Client: What is the target, and where is the site?

Consultant: It is an HPt (histidine phosphotransfer) domain-containing protein from Fodinibius, possibly just one domain of it. The site is mostly helical, with a hydrophobic patch bordered by charged residues. Structures and binding outcomes here all come from prediction, with nothing measured.

Client: These are the sequences, with the nanobody binder numbered sequentially.

Target: MTDLSYLREIAMGDDSIVIEATEAFLENTPATIENIQKYYKDGEWQKLYKQAHKIKPNLKYMGMERAHELILDIEEQANTGKISDDLGDKISEFCSLNKQALKELSDKIEALKA

Starting nanobody: QVQLVESGGGLVQAGGSLRLSCAASGSVFGLNVMGWYRQAPGKQRELVAAILSSGRIKYADSVKGRFTISRDNAKNTVYLQMNSLKPGDTAVYYCNLFLVTPEGVTEYWGQGTQVTVSS

Backbone model:
Amino acid sequence: MTDLSYLREIAMGDDSIVIEATEAFLENTPATIENIQKYYKDGEWQKLYKQAHKIKPNLKYMGMERAHELILDIEEQANTGKISDDLGDKISEFCSLNKQALKELSDKIEALKA
Amino acid sequence: QVQLVESGGGLVQAGGSLRLSCAASGSVFGLNVMGWYRQAPGKQRELVAAILSSGRIKYADSVKGRFTISRDNAKNTVYLQMNSLKPGDTAVYYCNLFLVTPEGVTEYWGQGTQVTVSS
């Protein structure tokens, strides 16, 4: 579900970059997921866009391919205001994937610090 | 917000040299990686050289010994000295910044600068 290989390659063996990037994701993603759900429900498309745009590079570097595909679509729809009937389902899947990733990454960061 | 502006590209004969610069505008501090990628027509973008804020450096095998990356942290500027240029180095060269903040990772790209090496 997550893959830190690309992040490790960019970090050139500097585990502090990997740890700090992953800790920032763990700390911020629960609130981001809540905001995405709220802004979608409330029709706050510009706020939804900003949340999607901000989390997007994090998903790439955590190797979350499906979540990254979903956020690209969420971001595009929020940017244009052209909302598909299934966007709610895509947001539900996105949030589920991120919740699973938080558990996975928490275990991985603990191992890196051991 | 950070913007990256590349400069120094151009047309050069094989065996010649060019020096690329990339200046980052705005506040850049903390753990980061600045680097150069290149993309030739019809090919995937590839890493050329990267330098961590700590000073650690990585080069693509195809440019080792010919290219030198350096950075000036006070100016938030990265340089690529390209010597012994070959026609195969012809590409658009893109500056990249990978930045780690307490709020997550952020990535910035420049618009690119063309390097053309003639036979």

How do they meet?

Consultant: The nanobody's CDR1 lies against target Ile10, Ser16, Ile17 and Glu20, and CDR2 covers the target's Met12 loop. CDR3 spans target Leu7, Ala21, Asn28 and the helix bearing Asn58 and Tyr61. Mutations are always in the nanobody, and each design is compared with the parent, the best so far.

Client: What do Val33Thr in CDR1 and Gly104Arg in CDR3 do?

Consultant: They are predicted to weaken binding greatly, and no reliable complex emerges. Val33 rests on target Ile10, while Gly104 skims target Ala24 and Asn58. Added polarity or added bulk could be responsible.

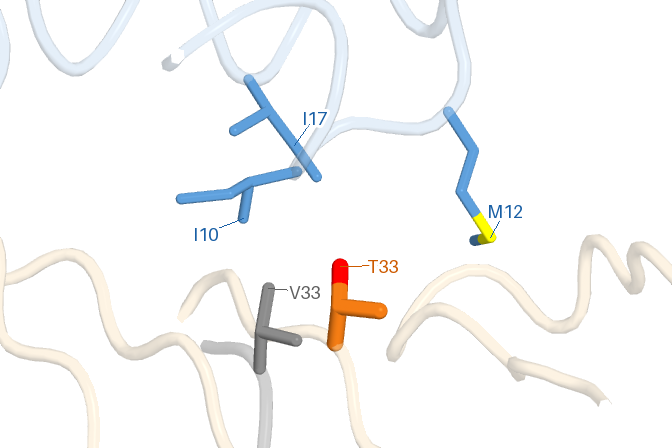
Val33Thr near target Ile10, Met12 and Ile17, with the old side chain gray, the new one orange and target residues blue. Each close-up shows one of several predicted models, with close polar atoms joined by dashes; a bond that most other predictions lack is treated as absent in the text.

Client: And Phe98Tyr in CDR3?

Consultant: Predicted affinity decreases. Phenylalanine contacts target Leu7, Ile10 and Tyr61, whereas tyrosine keeps only Ile10, and the nanobody's Val105 loosens too. The hydroxyl probably fits poorly in this hydrophobic patch.

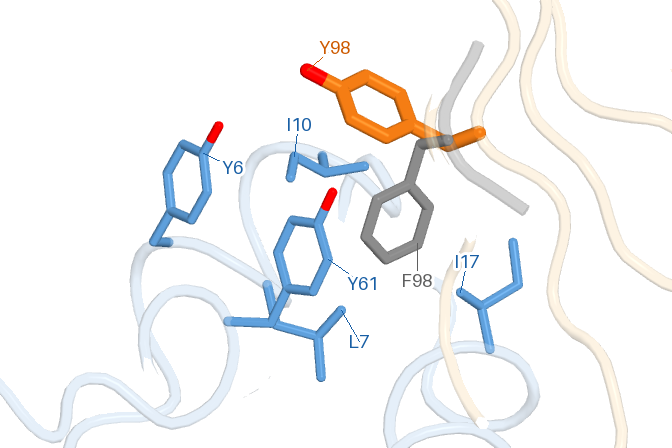
Phe98Tyr with target Leu7, Ile10 and Tyr61.

Client: How about Ile57Thr in CDR2 with Val105Ile in CDR3?

Consultant: The modelled interaction gets stronger, and this becomes the parent. Ile105 loses valine's contact with target Pro57 but keeps Ala21, Asn58 and Tyr61, including a backbone hydrogen bond to Asn58. Position 57 only grazes target Met12 either way. Isoleucine may fill the space better, but neither mutation can be credited alone.

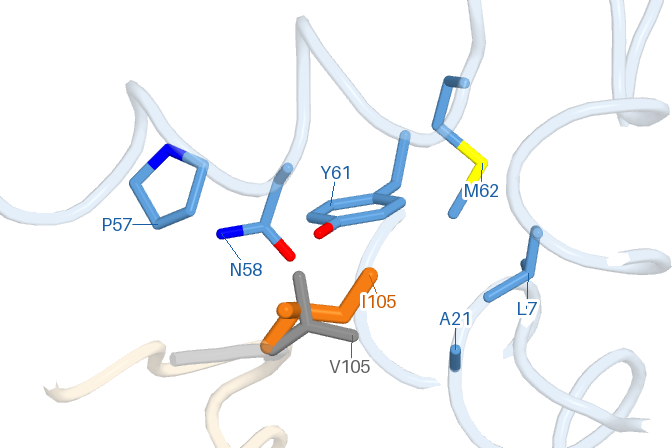
Val105Ile with target Ala21, Pro57, Asn58 and Tyr61.

Client: What about Arg56Val in CDR2?

Consultant: Predicted binding is stronger, so Val56 is carried forward. Arginine lies against target Met12 and hydrogen-bonds to its backbone, while valine hardly reaches it. The nanobody's Leu52 also loses target Ala11, Asp14 and Ile17. The contacts do not explain this gain.

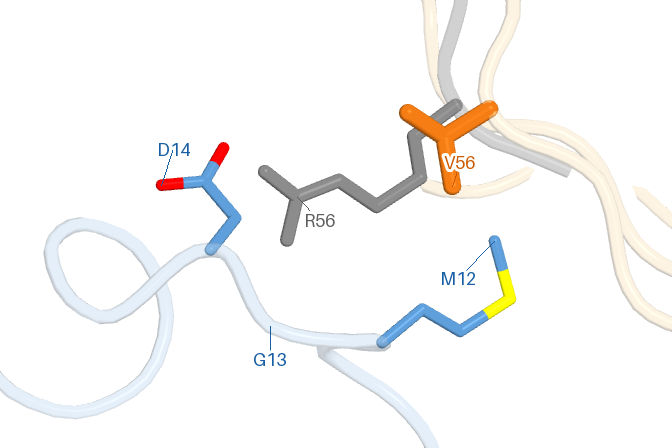
Arg56Val beside target Met12, Gly13 and Asp14.

Client: And Leu52Asn, also in CDR2?

Consultant: Predicted affinity is essentially unchanged, and the parent keeps Leu52. Both side chains contact target Met12, suggesting that this position tolerates a polar residue of similar size.

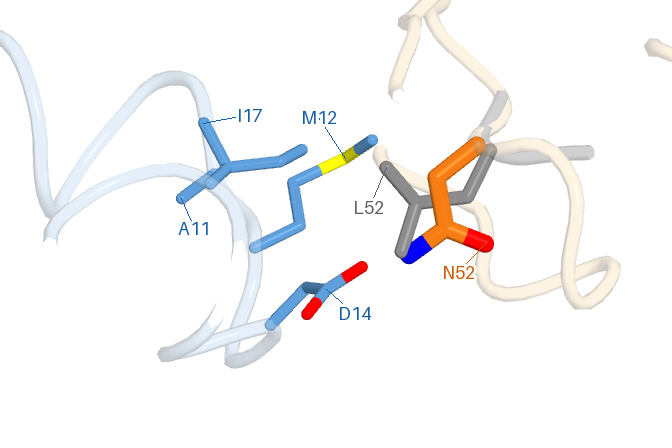
Leu52Asn with target Ala11, Met12, Asp14 and Ile17.

Client: What happens with Phe98Lys and Pro102Ser in CDR3?

Consultant: The modelled interaction gets much weaker. Lys98 retains target Ile10 but loses Leu7 and Tyr61, and Ser102 lacks proline's backbone hydrogen bond to target Asn28. The salt bridge from nanobody Glu107 to target Lys60 also goes. A charge in the hydrophobic patch is a plausible cause, though both mutations may contribute.

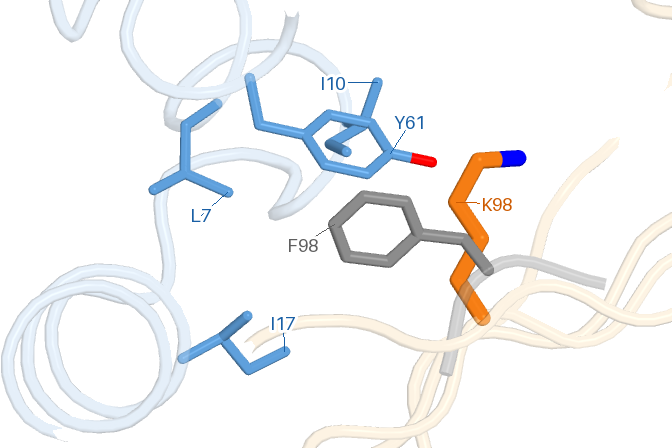
Phe98Lys with target Leu7, Ile10 and Tyr61.

Client: How does Val33Phe with Ile105Ser fare?

Consultant: It is far inferior by the score. Phe33 contacts target Ile10 and Ile17, which valine only brushes in this parent. Ser105 keeps the backbone bond to target Asn58 and contact with Tyr61 but loses Ala21, and the Lys60 salt bridge disappears. Serine may be too small, or phenylalanine too bulky.

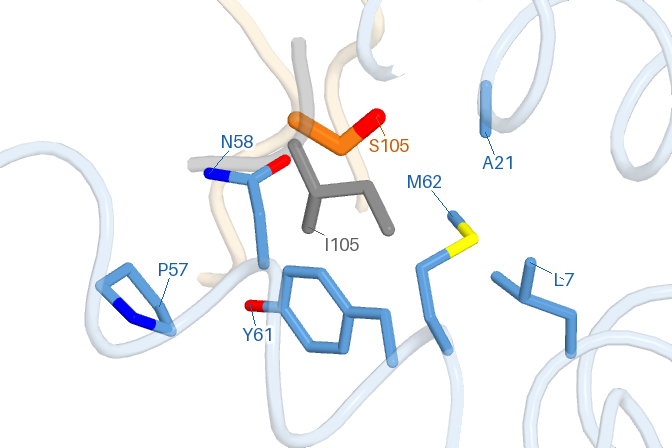
Ile105Ser with target Ala21, Asn58 and Tyr61.

Client: And Leu31His in CDR1 with Phe98Ser?

Consultant: Predicted affinity decreases sharply. Leu31 lies along target Ser16, Ile17 and Glu20; histidine keeps Ile17 and hydrogen-bonds to Glu20 but loses Ser16. Ser98 trades the ring's hydrophobic contacts for a hydrogen bond to target Tyr61. The new bonds apparently cannot repay the lost packing.

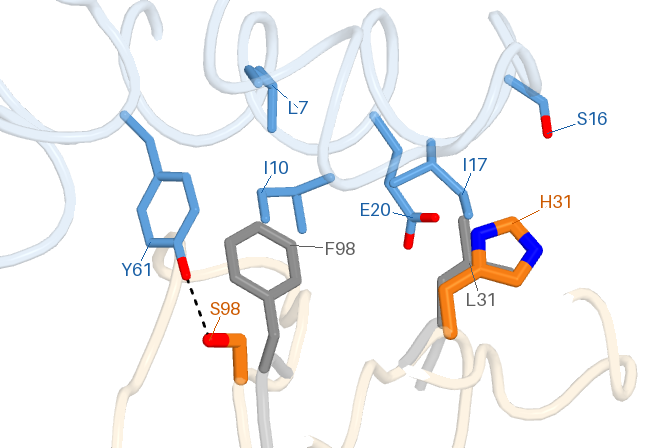
Leu31His and Phe98Ser with target Leu7, Ile10, Ser16, Ile17, Glu20 and Tyr61.

Client: What do Glu103Leu and Ile105Phe do in CDR3?

Consultant: This pair is predicted to weaken binding greatly. Phe105 reaches target Met62 as well, but loses the backbone hydrogen bond to Asn58, and the Lys60 salt bridge breaks. The ring may displace the loop. Position 103 has only marginal contact before and after, although leucine does remove a charge.

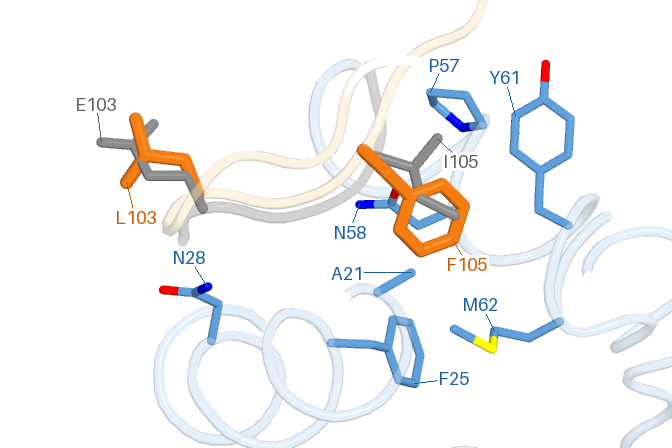
Ile105Phe and Glu103Leu with target Ala21, Asn28, Asn58, Tyr61 and Met62.

Client: What about Thr57Ile with Pro102Lys?

Consultant: Predicted binding is weaker. Position 57 still only grazes target Met12, and Lys102 preserves proline's backbone hydrogen bond to target Asn28. The contacts offer no clear explanation.

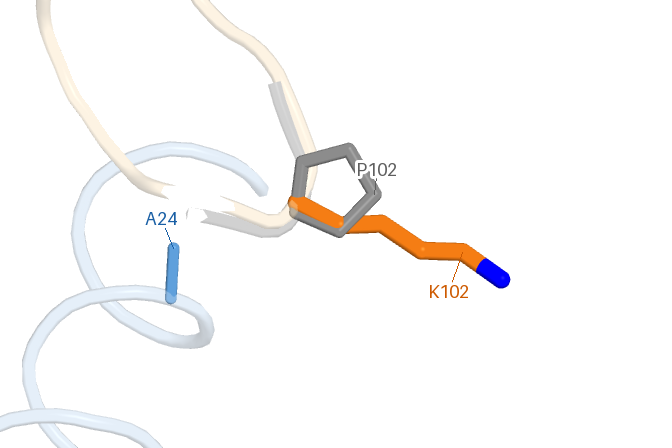
Pro102Lys near target Ala24.

Client: And Phe98Trp with Gly104His?

Consultant: The modelled interaction gets far weaker, with no dependable placement of the nanobody. Tryptophan may overfill phenylalanine's space among target Leu7, Ile10 and Tyr61. Alternatively, histidine may not fit where glycine passes target Ala24, Asn28 and Asn58.

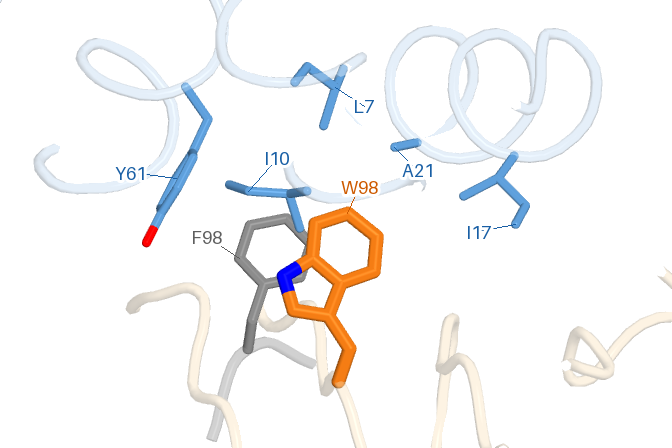
Phe98Trp with target Leu7, Ile10, Ile17 and Tyr61.

Client: How about Val56Arg with Thr101Leu in CDR3?

Consultant: That design is inferior by the score. Arg56 regains its contact and hydrogen bond with target Met12, while position 101 stays at the fringe of target Ala24. This agrees with the earlier preference for Val56, though Leu101 may contribute.

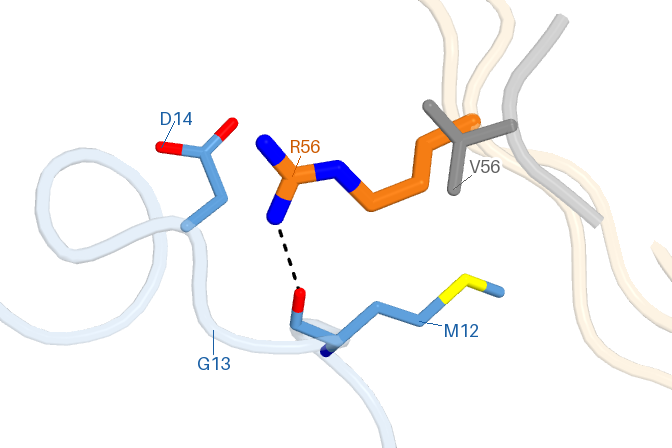
Val56Arg beside target Met12, Gly13 and Asp14.

Client: What comes of Leu31Ser with Phe98Arg?

Consultant: Predicted affinity decreases steeply. Ser31 hydrogen-bonds to target Glu20 but loses Ser16. Arg98 contacts target Ile10 and hydrogen-bonds to Tyr61, yet loses Leu7, and nanobody Glu107 gives up its Lys60 salt bridge. Again, polar groups seem poor substitutes for hydrophobic packing.

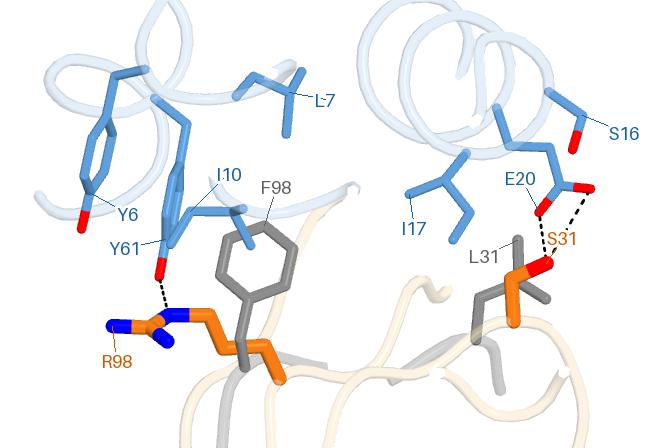
Phe98Arg and Leu31Ser with target Leu7, Ile10, Ser16, Glu20 and Tyr61.

Client: And Leu31Tyr with Ile105Leu?

Consultant: Predicted binding is much weaker. Tyr31 meets the same target residues as leucine. Leu105 keeps the backbone bond to target Asn58 but swaps Ala21 for Pro57. Side-chain shape may matter at either position, though these small shifts hardly account for such a drop.

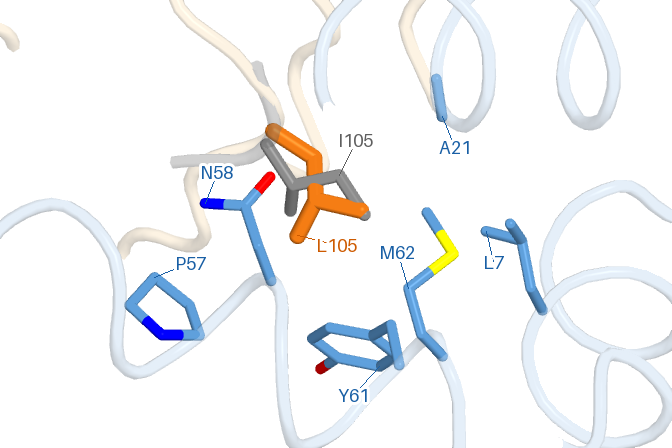
Ile105Leu with target Ala21, Pro57, Asn58 and Tyr61.

Client: What do Leu52Pro and Glu103Asp do?

Consultant: The modelled interaction gets much weaker. Pro52 still contacts target Met12, and Asp103, unlike the loosely engaged glutamate, gains a backbone hydrogen bond to target Asn28 and contact with Lys54. Proline might strain the CDR2 backbone, but the contacts do not show the cause.

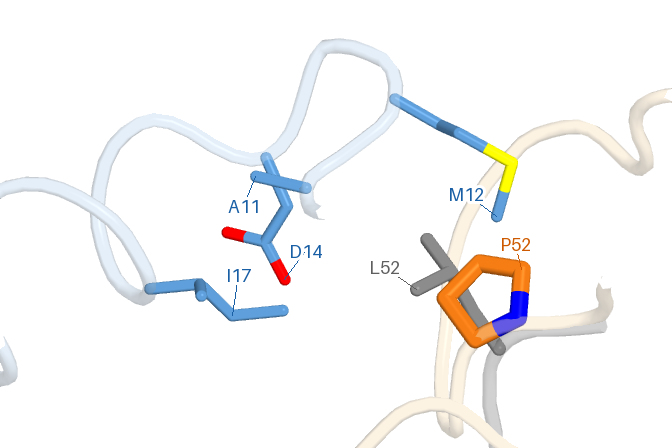
Leu52Pro with target Ala11, Met12, Asp14 and Ile17.

Client: And Pro102Lys with Thr106Ser in CDR3?

Consultant: Predicted affinity increases, making this the parent. Lys102 keeps the backbone bond to target Asn28, and Ser106 loses threonine's faint contact with target Pro57. Neither explains the gain. Since Lys102 also appears in a weaker design alongside Thr57Ile, the accompanying mutation seems to matter.

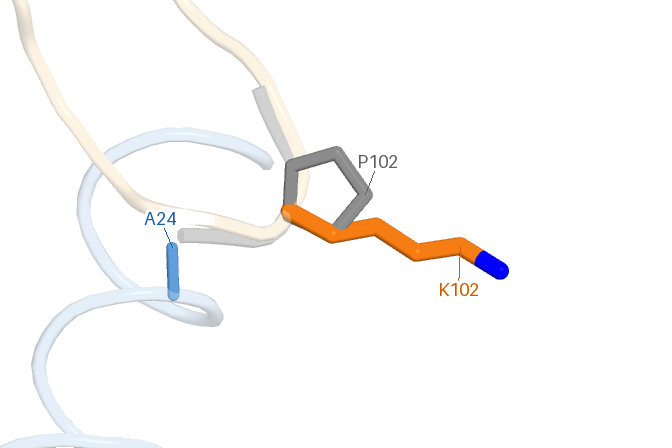
Pro102Lys near target Ala24.

Client: Which design is best overall?

Consultant: That one, carrying Arg56Val, Ile57Thr, Pro102Lys, Val105Ile and Thr106Ser. Its predicted binding is far stronger than the starting nanobody's, and its interface is modelled with confidence.

Final nanobody: QVQLVESGGGLVQAGGSLRLSCAASGSVFGLNVMGWYRQAPGKQRELVAAILSSGVTKYADSVKGRFTISRDNAKNTVYLQMNSLKPGDTAVYYCNLFLVTKEGISEYWGQGTQVTVSS

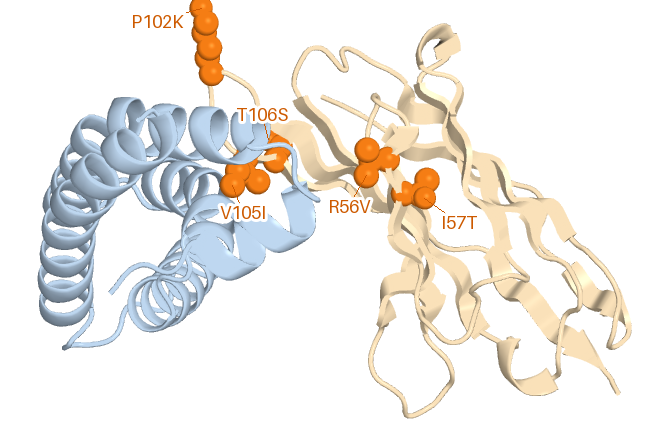
The final complex, with the target pale blue, the nanobody pale orange and side chains that differ from the start as orange spheres.

Client: So what does this target want from a binder?

Consultant: The predictions favor a closely fitted hydrophobic center. That means nanobody Phe98 against target Leu7, Ile10 and Tyr61, and beta-branched Ile105 against Ala21, Asn58 and Tyr61. Aliphatic Leu31, Val33 and Val100 add packing along the target's Ile10 to Ala21 stretch.

Around this, the best model has salt bridges from nanobody Lys58, Glu103 and Glu107 to target Glu9, Lys54 and Lys60, respectively. It also has backbone hydrogen bonds from positions 102 and 105 to target Asn28 and Asn58. Near target Met12, valine is favored over arginine at 56, and position 52 accepts leucine or asparagine.

The predictions argue against replacing Phe98, even with tyrosine. They also disfavor designs with polar or aromatic residues at 31 or 33, serine, leucine or phenylalanine at 105, bulk at 104, or proline at 52, although that evidence comes from paired mutations. Extra contacts or hydrogen bonds alone do not ensure stronger predicted binding.